Client: What are the two sequences?

Consultant: The target is an ArsR family transcriptional regulator from Tistrella: MTERDLTDRMDPAAGRRLAILRILIDQDGAANESVIGTNLWALQYRGLASAPDTVRADLDHLRDAGLVRTDWYRGMVMGAEITPRGRLYLRRQVPAVPGVAYPLIGD

The starting design is an 80-residue minibinder: GKKEKIEKLLEENKKHVDWLTKLHEKRIKTLKKIIEDQKDKMGPEEHEEFAKKVMKIAQDSFEKNLKEAEEKTEKEIEEV

Client: Where does it sit?

Consultant: Its two helices lie across target residues from Asp26 to Arg46 and from Tyr73 to Gly79. All structures and binding outcomes here are computed, not measured. Each variant is compared with the parent, the best design so far.

Client: What does p.Asn65Asp do, in the binder's second helix?

Consultant: Predicted affinity is higher, and this variant becomes the parent. Both side chains hydrogen-bond to target Ser34, but a charged carboxylate may be the better acceptor for that hydroxyl.

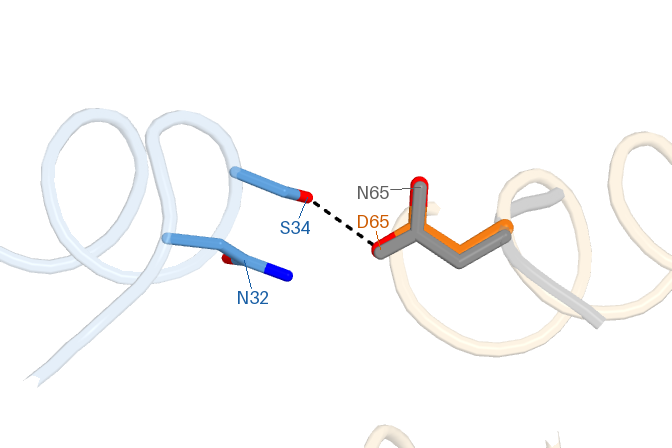
Binder edit p.Asn65Asp beside target Asn32 and Ser34, with the old side chain gray, the new one orange and target residues blue. Each close-up shows one of several predicted models, with close polar atoms joined by dashes; the discussion ignores those that don't recur across predictions.

Client: And p.Lys26Asn, in the first helix?

Consultant: The modelled interaction gets weaker, so Lys26 stays. Lysine rests against target Gln27 and Asp28, forming a salt bridge with Asp28. Asparagine makes only a backbone hydrogen bond with Gln27, perhaps because it is shorter and uncharged.

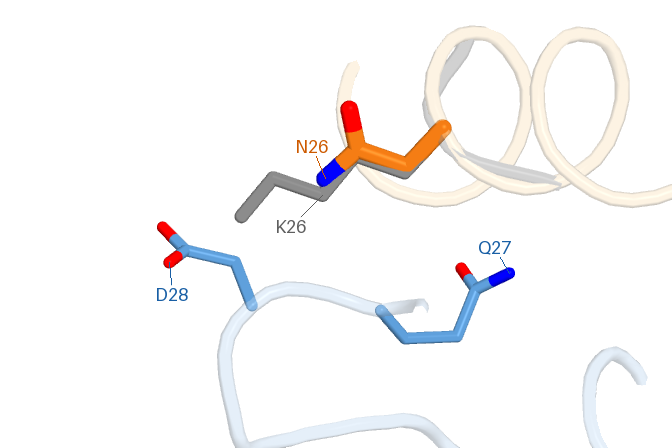
Binder edit p.Lys26Asn with target Gln27 and Asp28.

Client: What about p.Leu23Gln, a turn earlier?

Consultant: Predicted affinity is about the same, and the parent stands. Leucine touches target Asn32; glutamine also reaches Ala31 and hydrogen-bonds to the Asn32 backbone. Binder Lys26 meanwhile loses its contact and salt bridge with Asp28, so gains and losses may cancel.

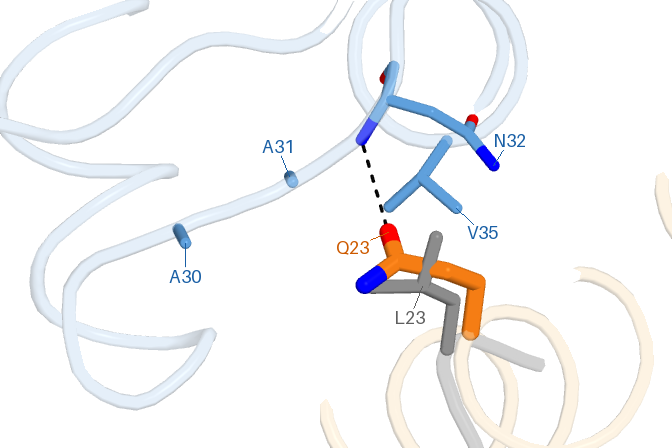
Binder edit p.Leu23Gln with target Ala30, Ala31, Asn32 and Val35.

Client: How does p.His16Phe fare, in the same helix?

Consultant: It makes the modelled interaction stronger and joins Asp65 in the parent. Phenylalanine gives up histidine's hydrogen bond to target Arg74, keeps the packing against Tyr73, Arg74 and Met76, and adds Val77. A nonpolar ring probably suits this largely hydrophobic patch.

Elsewhere, binder Trp19 gains contact with Gly79, Leu23 reaches Ala31, and Lys72 hydrogen-bonds to the Arg74 backbone, while binder Ser61 loses its bond to Ser34.

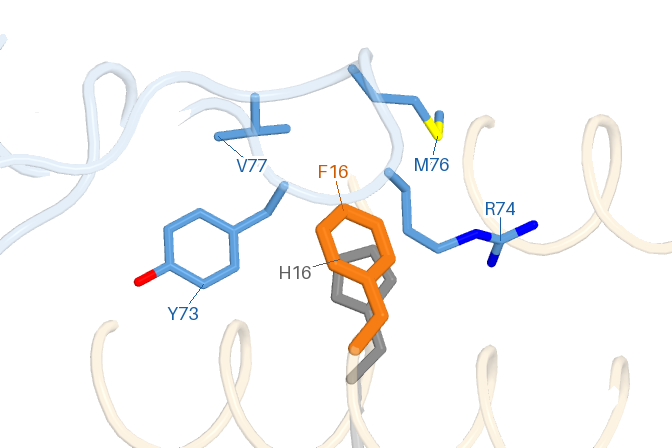
Binder edit p.His16Phe with target Tyr73, Arg74, Met76 and Val77.

Client: What happens with p.Glu68Asn, in the second helix?

Consultant: Predicted affinity hardly moves, so Glu68 remains. Either residue only grazes target Met76. Binder Thr30 loses a hydrogen bond to the target's Asp26 backbone, at no apparent cost.

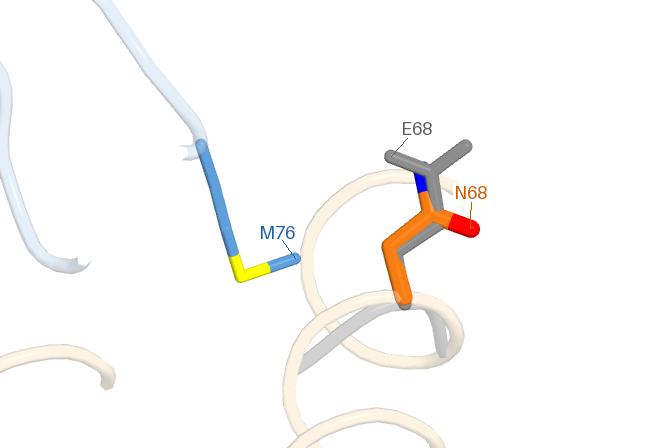
Binder edit p.Glu68Asn with target Met76.

Client: And p.Trp19Tyr, in the first helix?

Consultant: The modelled interaction is essentially unchanged, and the parent keeps Trp19. Its broad ring spans target Asn32, Tyr73, Val77 and Gly79, whereas tyrosine retains only Tyr73. The contacts don't explain why that loss is tolerated.

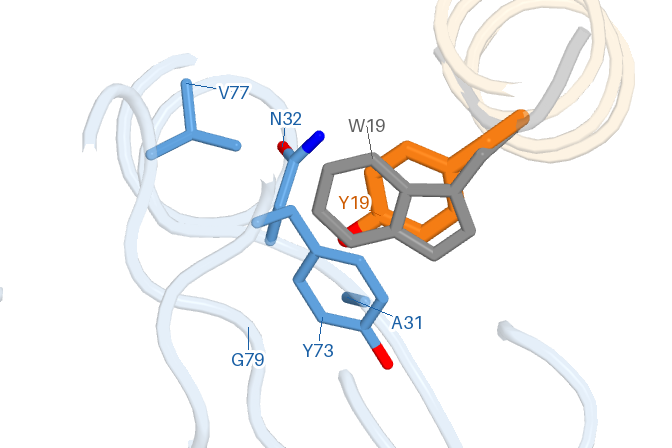
Binder edit p.Trp19Tyr with target Ala31, Asn32, Tyr73, Val77 and Gly79.

Client: What about p.Trp19Glu?

Consultant: Predicted affinity is much lower, and the edit is dropped. Glutamate holds none of tryptophan's contacts, and binder Leu23 slips off target Ala31, although binder Asn13 gains a hydrogen bond to Arg74. A charged, ringless side chain seems poorly suited to covering this surface.

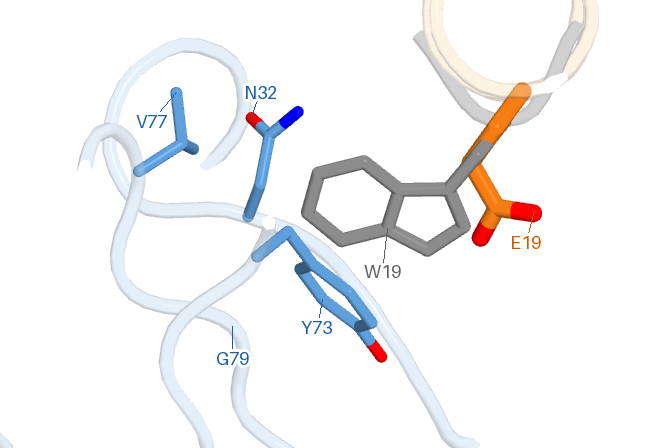
Binder edit p.Trp19Glu with target Asn32, Tyr73, Val77 and Gly79.

Client: What comes of p.Asn13Glu, earlier in that helix?

Consultant: There is no real change in predicted affinity, so Asn13 stays. Glutamate could in principle pair with target Arg74, but like asparagine it merely brushes it.

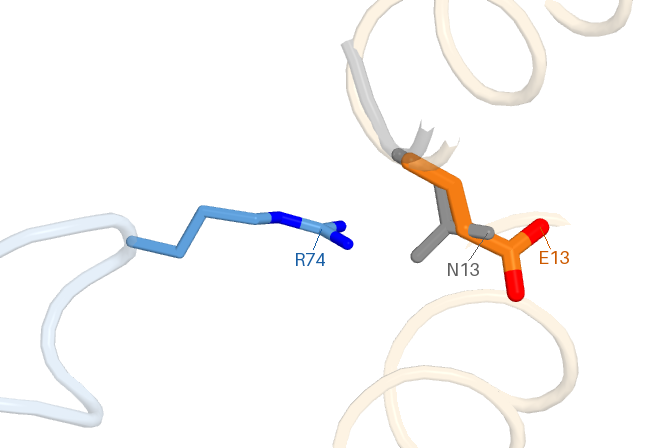
Binder edit p.Asn13Glu with target Arg74.

Client: And p.Ala69Ser, in the second helix?

Consultant: The modelled interaction stays level, as does the choice of parent. Alanine scarcely meets target Met76, while serine hydrogen-bonds to Arg74, as binder Asn13 now does too. Such bonds may just replace bonds to water.

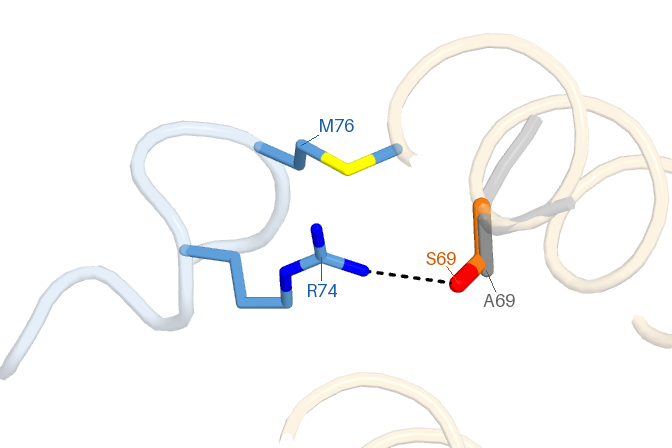
Binder edit p.Ala69Ser with target Arg74 and Met76.

Client: How about p.Leu31His, in the first helix?

Consultant: Predicted affinity is far lower, so Leu31 is kept. Leucine nestles against target Thr38 and Asn39, and a rigid, polar ring may fit badly there. That is tentative, because this variant has no reliably predicted placement on the target.

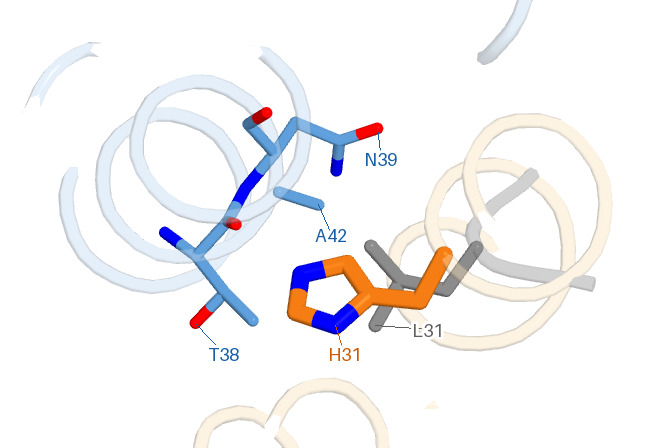
Binder edit p.Leu31His, overlaid on the parent's pose, with target Thr38, Asn39 and Ala42.

Client: What does p.Trp19Phe do?

Consultant: The modelled interaction gets much weaker, and Trp19 remains. Of tryptophan's partners, phenylalanine keeps only target Tyr73. Binder Phe16 also loses Val77, while Asn13 gains a bond to Arg74. Tyrosine has the same lone partner yet is tolerated, so position 19's contacts don't explain the gap. A large ring with a polar group may be what matters.

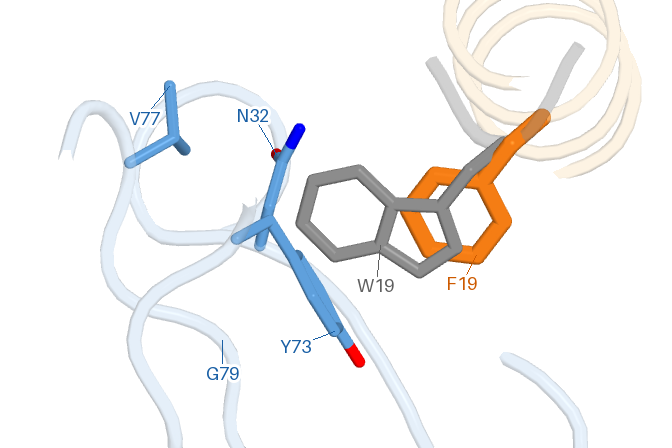
Binder edit p.Trp19Phe with target Asn32, Tyr73, Val77 and Gly79.

Client: And p.Thr30Val, also in the first helix?

Consultant: Predicted affinity holds steady, so the parent keeps Thr30. Threonine hydrogen-bonds to target Gln27 and the Asp26 backbone; similarly shaped valine packs against both instead, and binder Asn13 bonds to Arg74. The hydroxyl appears dispensable.

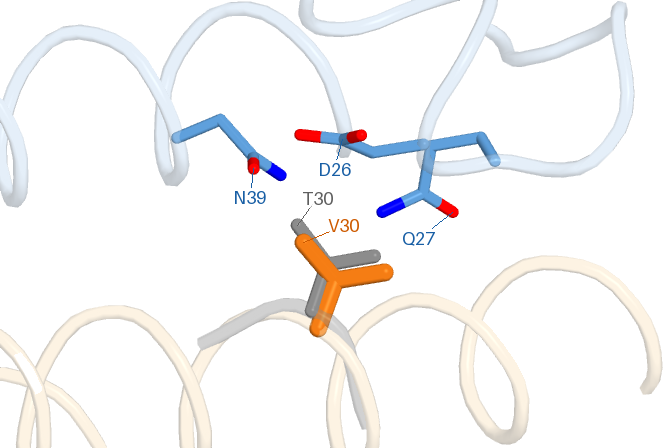
Binder edit p.Thr30Val with target Asp26, Gln27 and Asn39.

Client: What about p.Lys53Val, in the second helix?

Consultant: It leaves the modelled interaction much as it is and isn't adopted. Both residues lean on target Trp41, suggesting that nonpolar carbon is enough there.

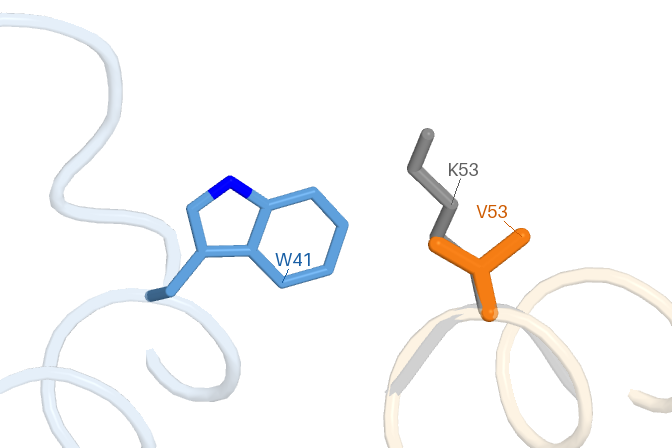
Binder edit p.Lys53Val with target Trp41.

Client: How does p.Thr30Ser compare?

Consultant: Predicted affinity is similar, and Thr30 stays. Serine preserves the hydrogen bonds to target Gln27 and the Asp26 backbone, so threonine's methyl group seems optional too.

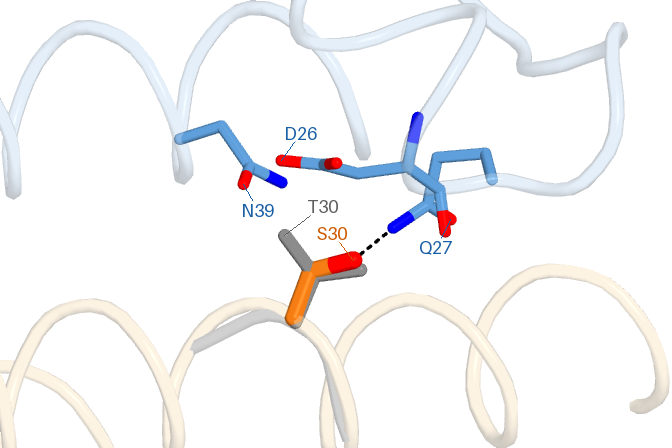
Binder edit p.Thr30Ser with target Asp26, Gln27 and Asn39.

Client: And p.Glu76Gln, late in the binder's second helix?

Consultant: The modelled interaction is neither stronger nor weaker, so Glu76 remains. Its salt bridge to target Arg74 becomes a neutral hydrogen bond, and binder Asn13 also bonds to that arginine. The charge looks unnecessary.

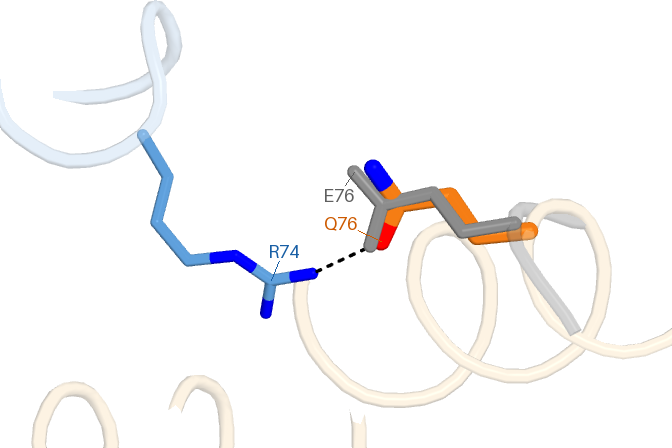
Binder edit p.Glu76Gln with target Arg74.

Client: What happens with p.Gln38Glu, in the first helix?

Consultant: Predicted affinity shows little change, and the parent stands. Glutamine only skims target Gln44 and glutamate has no lasting contact, so there is probably little to lose.

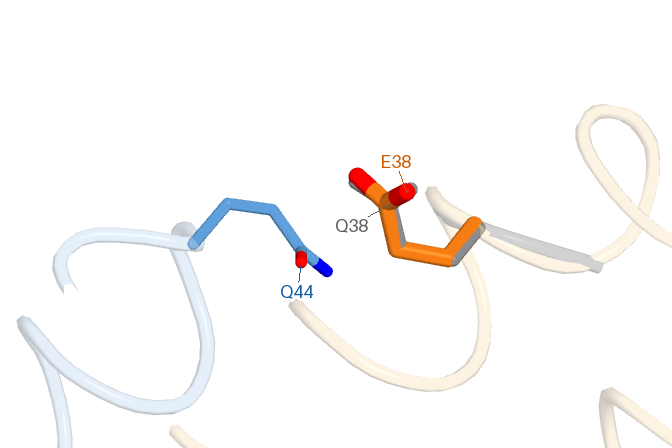
Binder edit p.Gln38Glu with target Gln44.

Client: Which design is best overall?

Consultant: The one carrying p.Asn65Asp and p.His16Phe, with a confidently modelled interface and much higher predicted affinity than the start: GKKEKIEKLLEENKKFVDWLTKLHEKRIKTLKKIIEDQKDKMGPEEHEEFAKKVMKIAQDSFEKDLKEAEEKTEKEIEEV

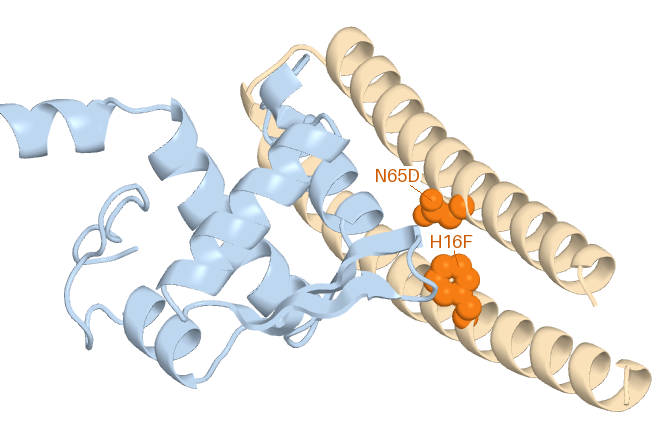
The final complex, with the target pale blue, the binder pale orange and the changed side chains as orange spheres.

Client: So what does this target want from a binder?

Consultant: The predictions favor aromatic cover around target Tyr73: phenylalanine at binder position 16, and tryptophan or tyrosine at 19. They also favor leucine at 31 against Thr38 and Asn39, aspartate at 65 facing Ser34, and lysine at 26 beside Gln27, although its salt bridge to Asp28 is absent from the final model.

Binder Arg27 hydrogen-bonds to Gln27, Ser34 and Thr38, while Ile34, Phe50, Val54 and Ile57 cover the target's Trp41 to Leu43 stretch, but no variant tests them. Binder positions 13, 23, 30, 38, 53, 68, 69 and 76 tolerate the edits tried, and extra hydrogen bonds to Arg74 bring no evident predicted gain. The predictions argue against glutamate or phenylalanine at 19, histidine at 31 and asparagine at 26.